Antibody substitutions against a nucleotidyltransferase domain-containing protein

The site on this Sulfobacillus thermosulfidooxidans protein mixes greasy side chains with charged groups and exposed backbone. A binder must cover the former without stripping water from the latter and leaving them unpaired. Here the binder was an antibody Fv, with heavy (HC) and light (LC) chains each numbered sequentially. All structures and binding outcomes are computed predictions, with no affinity measurements behind them.

Target: MDRSAILHDYIQKMVAVGHPEAIVVFGSEANHTANDESDFDFLVIEQNADPPRQRAIKYQMALRPRIIASDILVRTPEELQQAVAEGNPVMREILQKGRWVYGESSTFTTS

Starting design: VH: QVQLVQSGAEVKKPGASVKLSCKASGYSFTKYQIHWVRQAPGQSLEWLGWIQPLINVTQYSQKFQDRVTITRDTSARTSYMELSSLRSGDTAVYFCAREQRPELFHVLAYWGKGTLVTVSS VL: DIQMTQSPDSLAVSLGERATINCKSSQSISDSFIDFSDLAWYQQKPGQPPKVLIYWESNRISGVPDRFSASGSGTDFTLTISSLQAADVAVYYCHQDYGNIGTFGQGTKVEIK

Computed backbone of the complex, before any changes:
């Protein structure tokens, strides 16, 4: 199983269905503790007026049929700015130690 | 084209603070981290920290975390670095730099010209 | 923070000869997310900001001449200039960004012998 190729495919699929400002990979994949049974953990940053529980549905549907189980959190920039300002330790760790993987397509292979 | 324009040279006394600016142009300011790096005369480069402007989240070097604060103003497309409790060893050129990409590169591809800060008694 | 140690501190090499610069990290910087180490090489000429040459161990930035190459993994890394030219006189730095916390080596000055 090529987990890196699947991860990048999932990122592309999520970008195709949403309008993310950024995507952050966190958890075991980002801290180098992942194994073949590990889930992917994504924080998707986007402007979104939907109730929080509904925001992830389009992303979850985009990844079907799923090869690797994936947890998807969706937050607005304003929600994350507030969480950082309040000292939320979980969001701070995700944002500081997570791998920021989307703002544009990969630049070393494009053009 | 990506440009990072830094504020002018500063002369400070020990114990003071300095706040430097780095104005960005030619790209979407919130999509890329800004890093701050310094170089004392004849010395190596020292990384101070980064800011991600979209969220206003920062990370600092362990050596400097008690004295450095990196901020931004998104409407002015400007990052600031403040260093407090200055000492003579803080005399250096202070660079801002933008990362190559948020995706797969963790390299500093675009650099300002630097700002000389001189700390003298 | 991860410490980066370069050797030698300075190096004099005749034109057309090989220059070799070593860099050692205080712990492994292998990054399974990218399948490389989080290691880059920078060139700095007097009065200029640094310029990135190579990222992720051995990947050359577009426009960097083929005479620059790099290798290594884990904790031990090497920058090689296969045939030194006058334009290559500079200070070279390795830099790691493992875990989003960066550090630079102390630098290696390369001069013409």
């Amino acid at each position: 199983m090529d987990r890196s190729a699947i991860l990048h495919d999932y990122i592309q699929k999520m970008v195709a269905v949403g309008h993310p400002e950024a995507i952050v990979v966190f958890g075991s994949e980002a801290n180098h503790t992942a194994n073949d049974e590990s889930d992917f953990d994504f924080l998707v940053i986007e402007q979104n007026a939907d109730p929080p529980r509904q925001r992830a549905i389009k992303y979850q549907m985009a990844l079907r049929p799923r090869i690797i189980a994936s947890d998807i959190l969706v937050r607005t920039p304003e929600e994350l700015q507030q969480a950082v300002a309040e000292g939320n330790p979980v969001m701070r760790e995700i944002l500081q130690k997570g791998r920021w993987v989307y703002g544009e397509s990969s630049t070393f292979t494009t053009s | 084209q990506v440009q990072l324009v830094q504020s002018g040279a500063e002369v400070k006394k020990p114990g003071a603070s300095v706040k430097l600016s780095c104005k960005a142009s030619g790209y979407s300011f919130t999509k890329y981290q800004i890093h701050w790096v310094r170089q004392a005369p004849g010395q190596s480069l020292e990384w101070l920290g980064w800011i991600q402007p979209l969220i206003n989240v920062t990370q600092y070097s362990q050596k400097f975390q008690d004295r450095v604060t990196i901020t931004r103003d998104t409407s002015a497309r400007t990052s600031y670095m403040e260093l407090s409790s200055l000492r003579s060893g803080d005399t250096a050129v202070y660079f801002c730099a933008r990362e190559q990409r948020p995706e797969l590169f963790h390299v500093l591809a675009y650099w300002g010209k630097g700002t000389l800060v001189t700390v003298s008694s | 923070d991860i410490q980066m140690t370069q050797s030698p501190d300075s190096l004099a090499v005749s034109l057309g000869e090989r220059a070799t610069i070593n860099c050692k990290s205080s712990q492994s910087i292998s990054d399974s997310f990218i399948d490389f180490s989080d290691l880059a090489w920078y060139q700095q000429k007097p009065g200029q900001p640094p310029k990135v040459l190579i990222y992720w161990e051995s990947n050359r930035i577009s426009g960097v001449p083929d005479r620059f190459s790099a290798s290594g993994s884990g904790t031990d890394f090497t920058l090689t200039i296969s045939s030194l030219q006058a334009a290559d006189v500079a200070v070279y730095y390795c830099h790691q960004d493992y875990g989003n916390i960066g550090t630079f080596g102390q630098g290696t000055k390369v001069e013409i012998k």

Step 1. HC glutamine 52 to arginine, LC aspartate 38 to glutamate and LC tyrosine 98 to tryptophan greatly reduced predicted binding. HC Gln52 had rested against target Trp100, LC Asp38 had formed a salt bridge with target Arg99, and LC Tyr98 had met target His32. Every replacement was larger, so crowding is plausible, but the variant had no reliable placement to inspect.

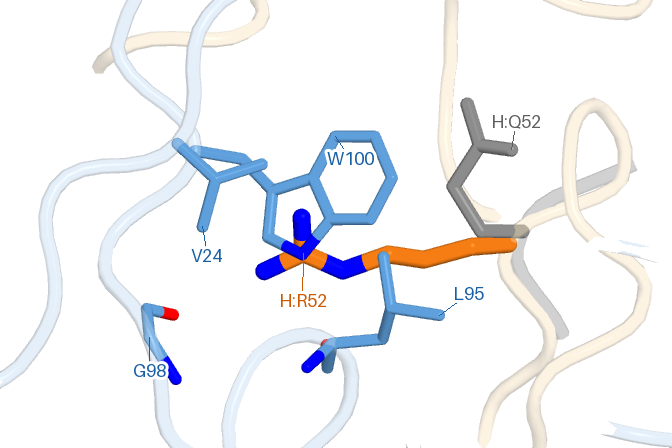
HC glutamine 52 to arginine, overlaid on the earlier pose near target Leu95 and Trp100, with the old side chain gray, the new one orange and target residues blue. Here and below, any dashes link polar atoms that lie close in one sampled model; only those that persist from model to model count as bonds in the text.

Step 2. HC tyrosine 32 to aspartate, HC glutamine 59 to phenylalanine and HC leucine 104 to threonine made a far poorer predicted binder, whose position was uncertain. HC Tyr32 had hydrogen-bonded to target Glu104, which an aspartate might repel. The other residues had only grazed target Gln96 and Phe108, respectively.

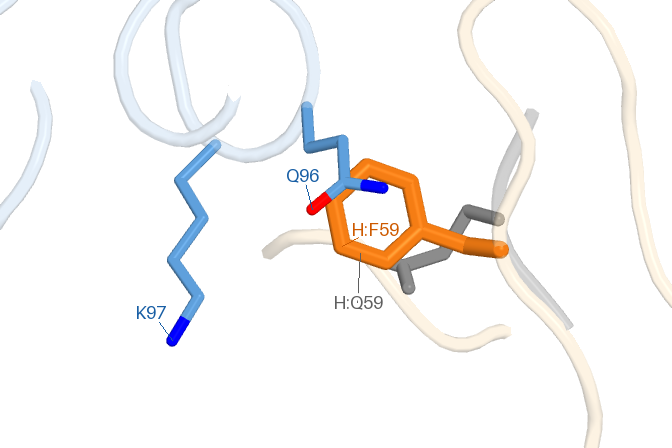
HC glutamine 59 to phenylalanine, overlaid on the earlier pose beside target Gln96 and Lys97.

Step 3. HC tyrosine 32 to arginine, LC aspartate 31 to tyrosine and LC serine 32 to proline were predicted to weaken binding sharply. No dependable complex emerged. LC Asp31 had touched target His32 and paired with target Arg99, a salt bridge tyrosine cannot make. Proline may have distorted the same loop, and HC Tyr32 was again missing.

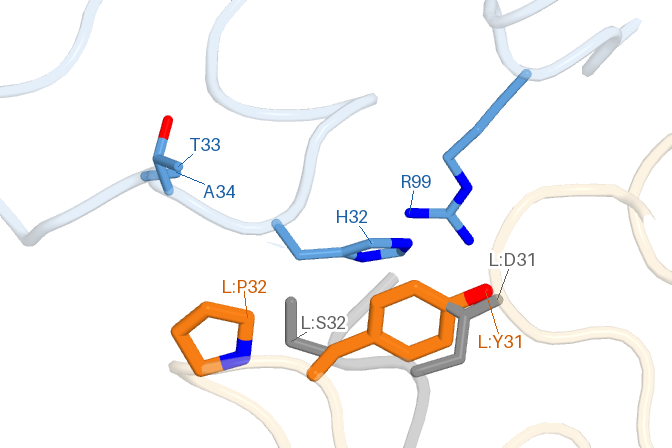
LC aspartate 31 to tyrosine and serine 32 to proline, near target His32 and Arg99.

Step 4. With HC glutamate 103 to histidine and LC tyrosine 55 to asparagine, predicted binding was much reduced and the docking unresolved. HC Glu103 had lain against target Val101. LC Tyr55, a framework residue, had no consistent target contact, so any effect there was perhaps indirect.

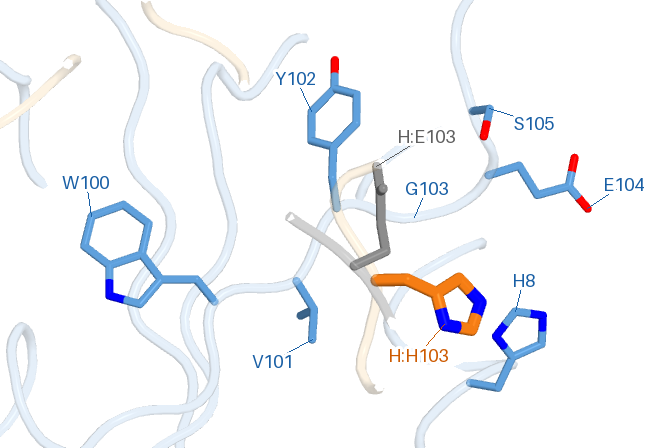
HC glutamate 103 to histidine, with target His8, Val101 and Glu104.

Step 5. HC isoleucine 55 to leucine and LC tyrosine 55 to arginine gave a far poorer predicted binder with no settled orientation. HC Ile55 had nestled among target Ile45, Pro77 and Leu80. Leucine is equally greasy but branches farther from the backbone, which may have spoiled the fit. Replacing LC Tyr55 could equally have been responsible.

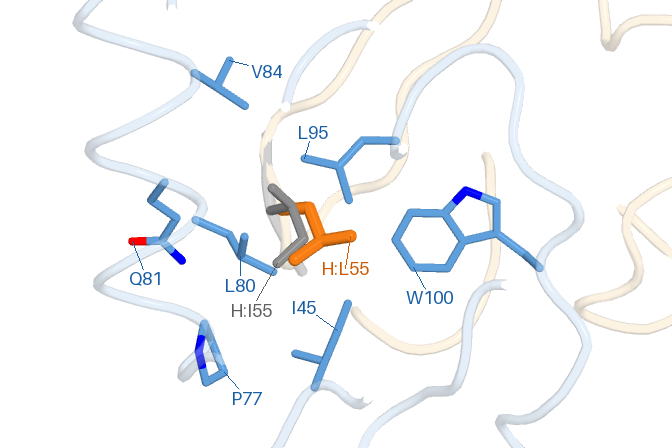
HC isoleucine 55 to leucine, overlaid on the earlier pose among target Ile45, Pro77 and Leu80.

Step 6. HC phenylalanine 105 to methionine, LC phenylalanine 33 to aspartate and LC tyrosine 98 to histidine were predicted to weaken binding severely, leaving no trustworthy structure. HC Phe105 had contacted target Phe108, and LC Tyr98 target His32. LC Phe33 had covered target Leu7, Val25, Glu29, Arg99 and Val101, a partly greasy surface probably ill suited to a small, charged side chain.

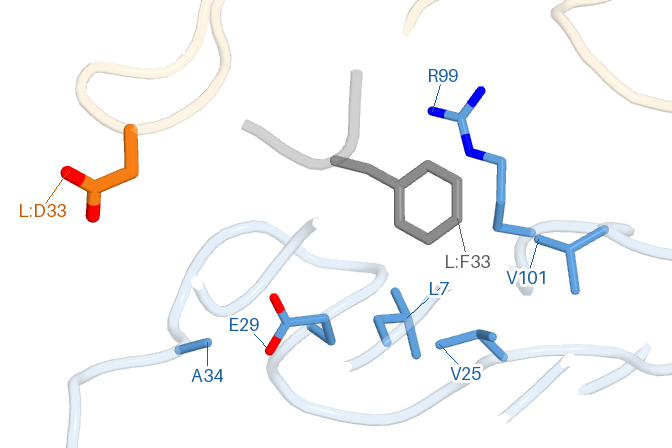
LC phenylalanine 33 to aspartate, overlaid on the earlier pose by target Leu7, Val25 and Val101.

Step 7. HC histidine 106 to glutamine, LC phenylalanine 33 to tyrosine and LC tyrosine 98 to leucine improved predicted binding, and this variant replaced the start as the running best. The antibody shifted. LC Tyr33 lay against target Val25, Phe26 and Arg99 and hydrogen-bonded to the target Gly27 backbone. LC residue 98 left target His32 and, like HC residue 106, only brushed target Arg99. HC Lys31 gained a hydrogen bond to the target Glu21 backbone, so the benefit may reflect the overall repositioning.

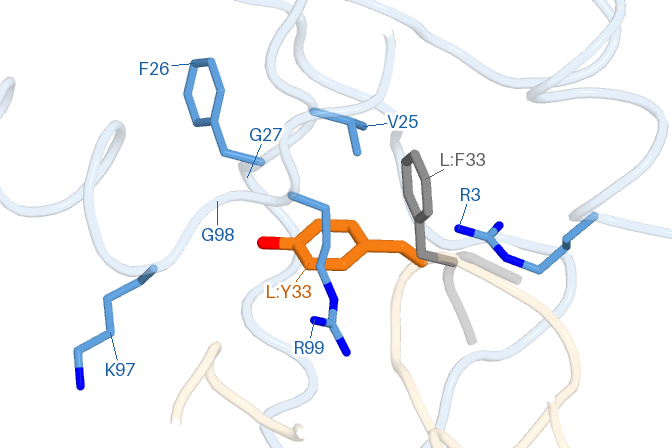
LC phenylalanine 33 to tyrosine, with the old binder overlaid on the new pose near target Val25, Phe26 and Gly27.

Step 8. HC lysine 31 to serine and HC glutamine 33 to isoleucine reduced predicted binding relative to the running best. Lysine had supplied both a salt bridge and a hydrogen bond to target Glu21, whereas the short, neutral serine found no lasting partner. HC residue 33, formerly skimming target Trp100, met target Pro65 in a different binding arrangement. Losing the charge pair may have contributed.

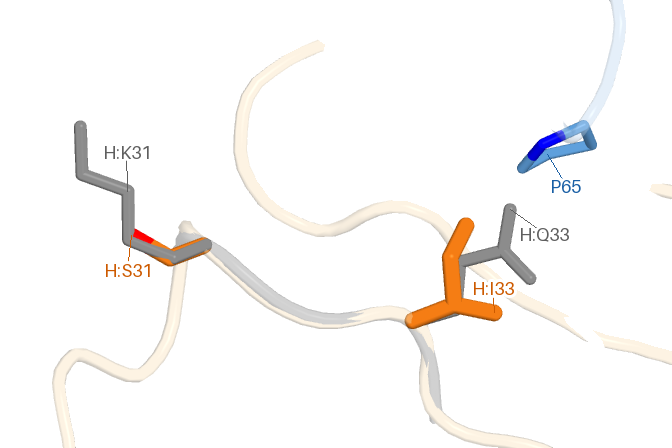
HC lysine 31 to serine and glutamine 33 to isoleucine, with the old binder overlaid on the new pose near target Pro65.

Step 9. LC isoleucine 34 to threonine and LC aspartate 97 to glutamate produced a much poorer predicted binder that could not be placed reliably. LC Ile34 had leaned on target Ser4, while LC Asp97 had held target Arg99 through a salt bridge and a backbone hydrogen bond. Glutamate keeps the charge, but its extra length may have upset that geometry.

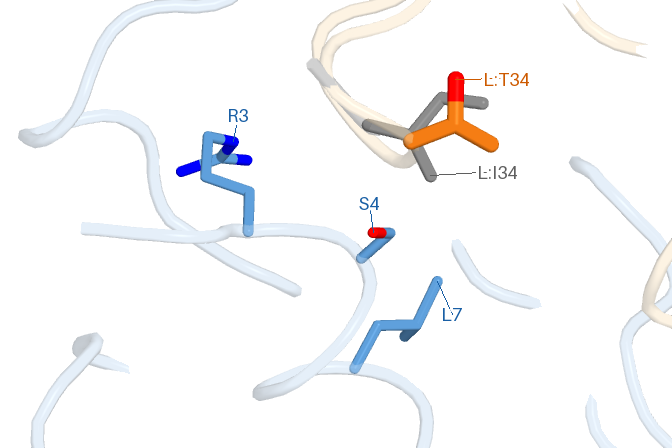
LC isoleucine 34 to threonine, overlaid on the earlier pose beside target Arg3, Ser4 and Leu7.

Step 10. HC glutamate 103 to aspartate and LC phenylalanine 36 to lysine were predicted to strengthen binding, and both entered the running best. The shorter acid kept contact with target Phe108 but lost target Val101, including a hydrogen bond between backbones. LC residue 36 gave up a marginal contact with target Ser4. These losses do not explain the improvement.

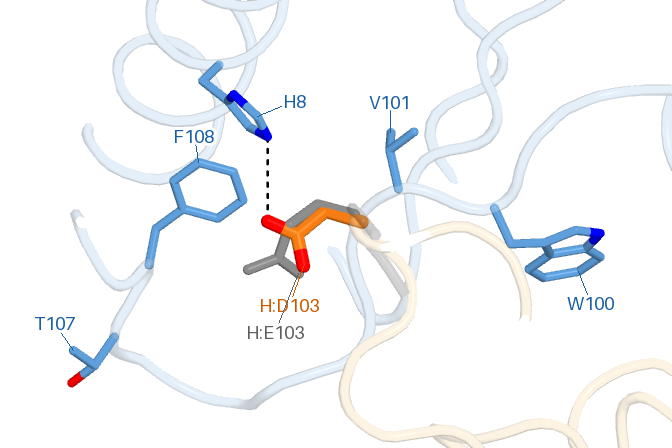
HC glutamate 103 to aspartate, near target Val101 and Phe108.

Step 11. HC phenylalanine 105 to tyrosine, LC serine 30 to leucine and LC tyrosine 33 to phenylalanine gave a better predicted binder, the new running best. Lacking the hydroxyl, the restored LC Phe33 no longer hydrogen-bonded to target Gly27, but it contacted target Phe26 and Gly27 and made a backbone hydrogen bond to target Arg3. HC residue 105 still only grazed target Arg99, and LC residue 30 remained without a steady partner. HC Leu104 newly reached target Ile11, possibly burying more greasy surface.

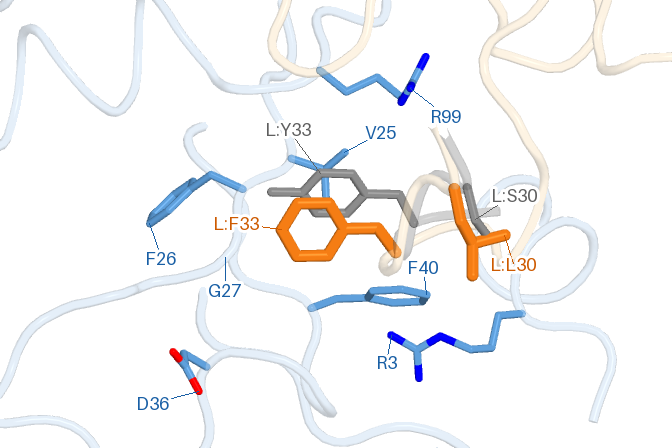
LC tyrosine 33 to phenylalanine and serine 30 to leucine, with target Arg3, Phe26 and Gly27.

Step 12. After HC threonine 58 to arginine, HC arginine 101 to glycine and LC asparagine 100 to tyrosine, predicted binding was drastically reduced and no credible complex formed. HC Thr58 had made a backbone hydrogen bond to target Gln96, and LC Asn100 had bonded to the backbone of target Gln96 and Gly98. Glycine relieved the proximity of HC Arg101 to the like-charged target Arg99, but removed a side chain that had bonded to the target Trp100 backbone and lain along target Trp100, Val101 and Tyr102. Disrupting this polar network probably outweighed any relief.

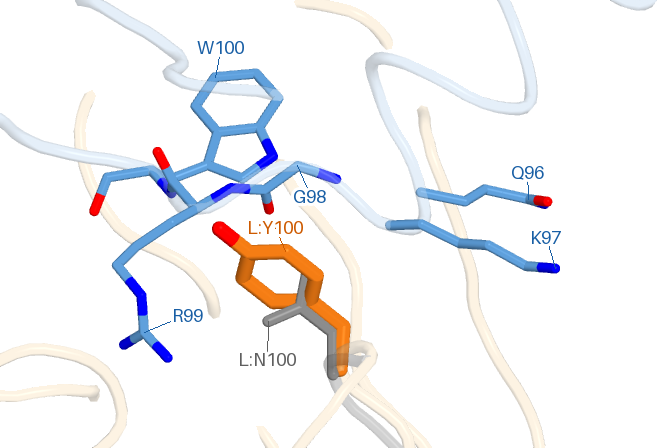
LC asparagine 100 to tyrosine, overlaid on the earlier pose near target Gln96 and Gly98.

Step 13. HC isoleucine 55 to valine, HC proline 102 to isoleucine and HC leucine 104 to phenylalanine improved predicted binding and joined the running best. HC Val55 kept target Leu80 while exchanging target Ile45 and Pro77 for Leu95 and Trp100. HC Ile102 reached target Phe108 where proline had no stable contact, and HC Tyr110 joined it. HC Phe104 retained target Leu7, His8, Ile11 and Val101, though a backbone hydrogen bond to target Arg99 disappeared. Broader hydrophobic coverage plausibly offset this and the loss of LC Phe33's contacts from step 11.

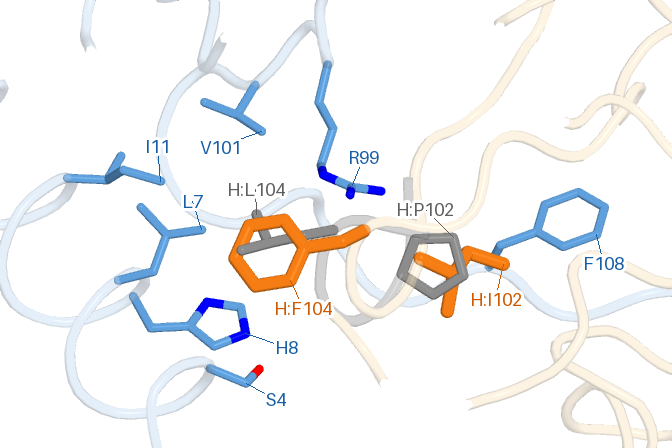
HC leucine 104 to phenylalanine and proline 102 to isoleucine, with target Leu7, Ile11, Val101 and Phe108.

Step 14. HC phenylalanine 104 to aspartate and LC asparagine 100 to isoleucine were predicted to weaken binding. Aspartate abandoned the largely greasy patch and only skimmed target Ser4 and Arg99. Isoleucine touched target Gln96 and Lys97 but could not reproduce asparagine's hydrogen bonds to the target backbone. Either mismatch could account for the decline.

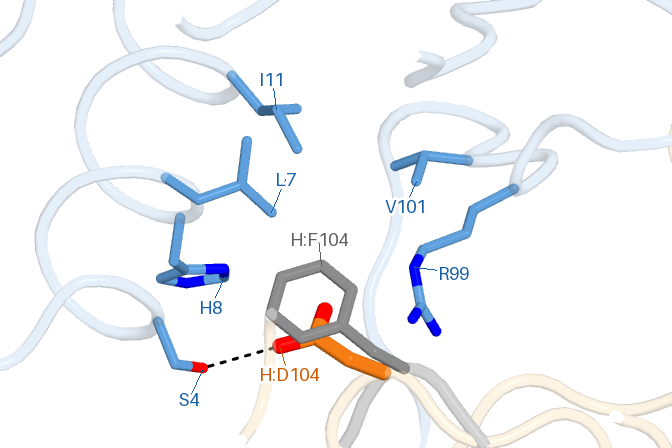
HC phenylalanine 104 to aspartate, near target Leu7, Ile11 and Arg99.

The overall best came from step 13. It was a far better predicted binder than the start, with a confidently modelled interface.

Final design: VH: QVQLVQSGAEVKKPGASVKLSCKASGYSFTKYQIHWVRQAPGQSLEWLGWIQPLVNVTQYSQKFQDRVTITRDTSARTSYMELSSLRSGDTAVYFCAREQRIDFYQVLAYWGKGTLVTVSS VL: DIQMTQSPDSLAVSLGERATINCKSSQSILDSFIDKSDLAWYQQKPGQPPKVLIYWESNRISGVPDRFSASGSGTDFTLTISSLQAADVAVYYCHQDLGNIGTFGQGTKVEIK

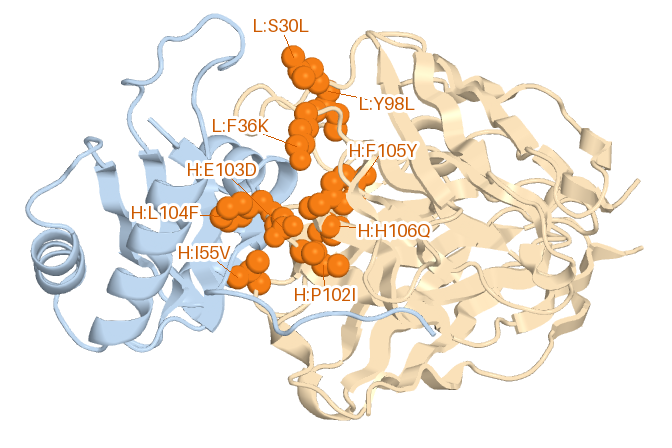
The final complex, with the target pale blue, the binder pale orange and side chains differing from the start as orange spheres.

Because substitutions came in groups, individual preferences remain inferences. The predictions favor hydrophobic side chains over the target's greasy patches: HC Leu54, Val55 and Val57 across target Ile45, Pro77, Leu80 and Leu95; HC Phe104 over target Leu7, Ile11 and Val101; and HC Ile102, HC Tyr110 and LC Ile61 around target Phe108. An aromatic ring suited LC position 33, though its partners varied.

They also favor keeping polar partners: LC Asp31 for target Arg99, LC Asn100 for the backbone of target Gln96 and Gly98, HC Thr58 for target Gln96, and HC Arg101 for the target Trp100 backbone. They argue against acids at HC position 104 or LC position 33 and against bulky replacements for LC Asn100. Less certainly, they discourage lengthening LC Asp38 or Asp97, or replacing HC Lys31, HC Tyr32 or LC Tyr55.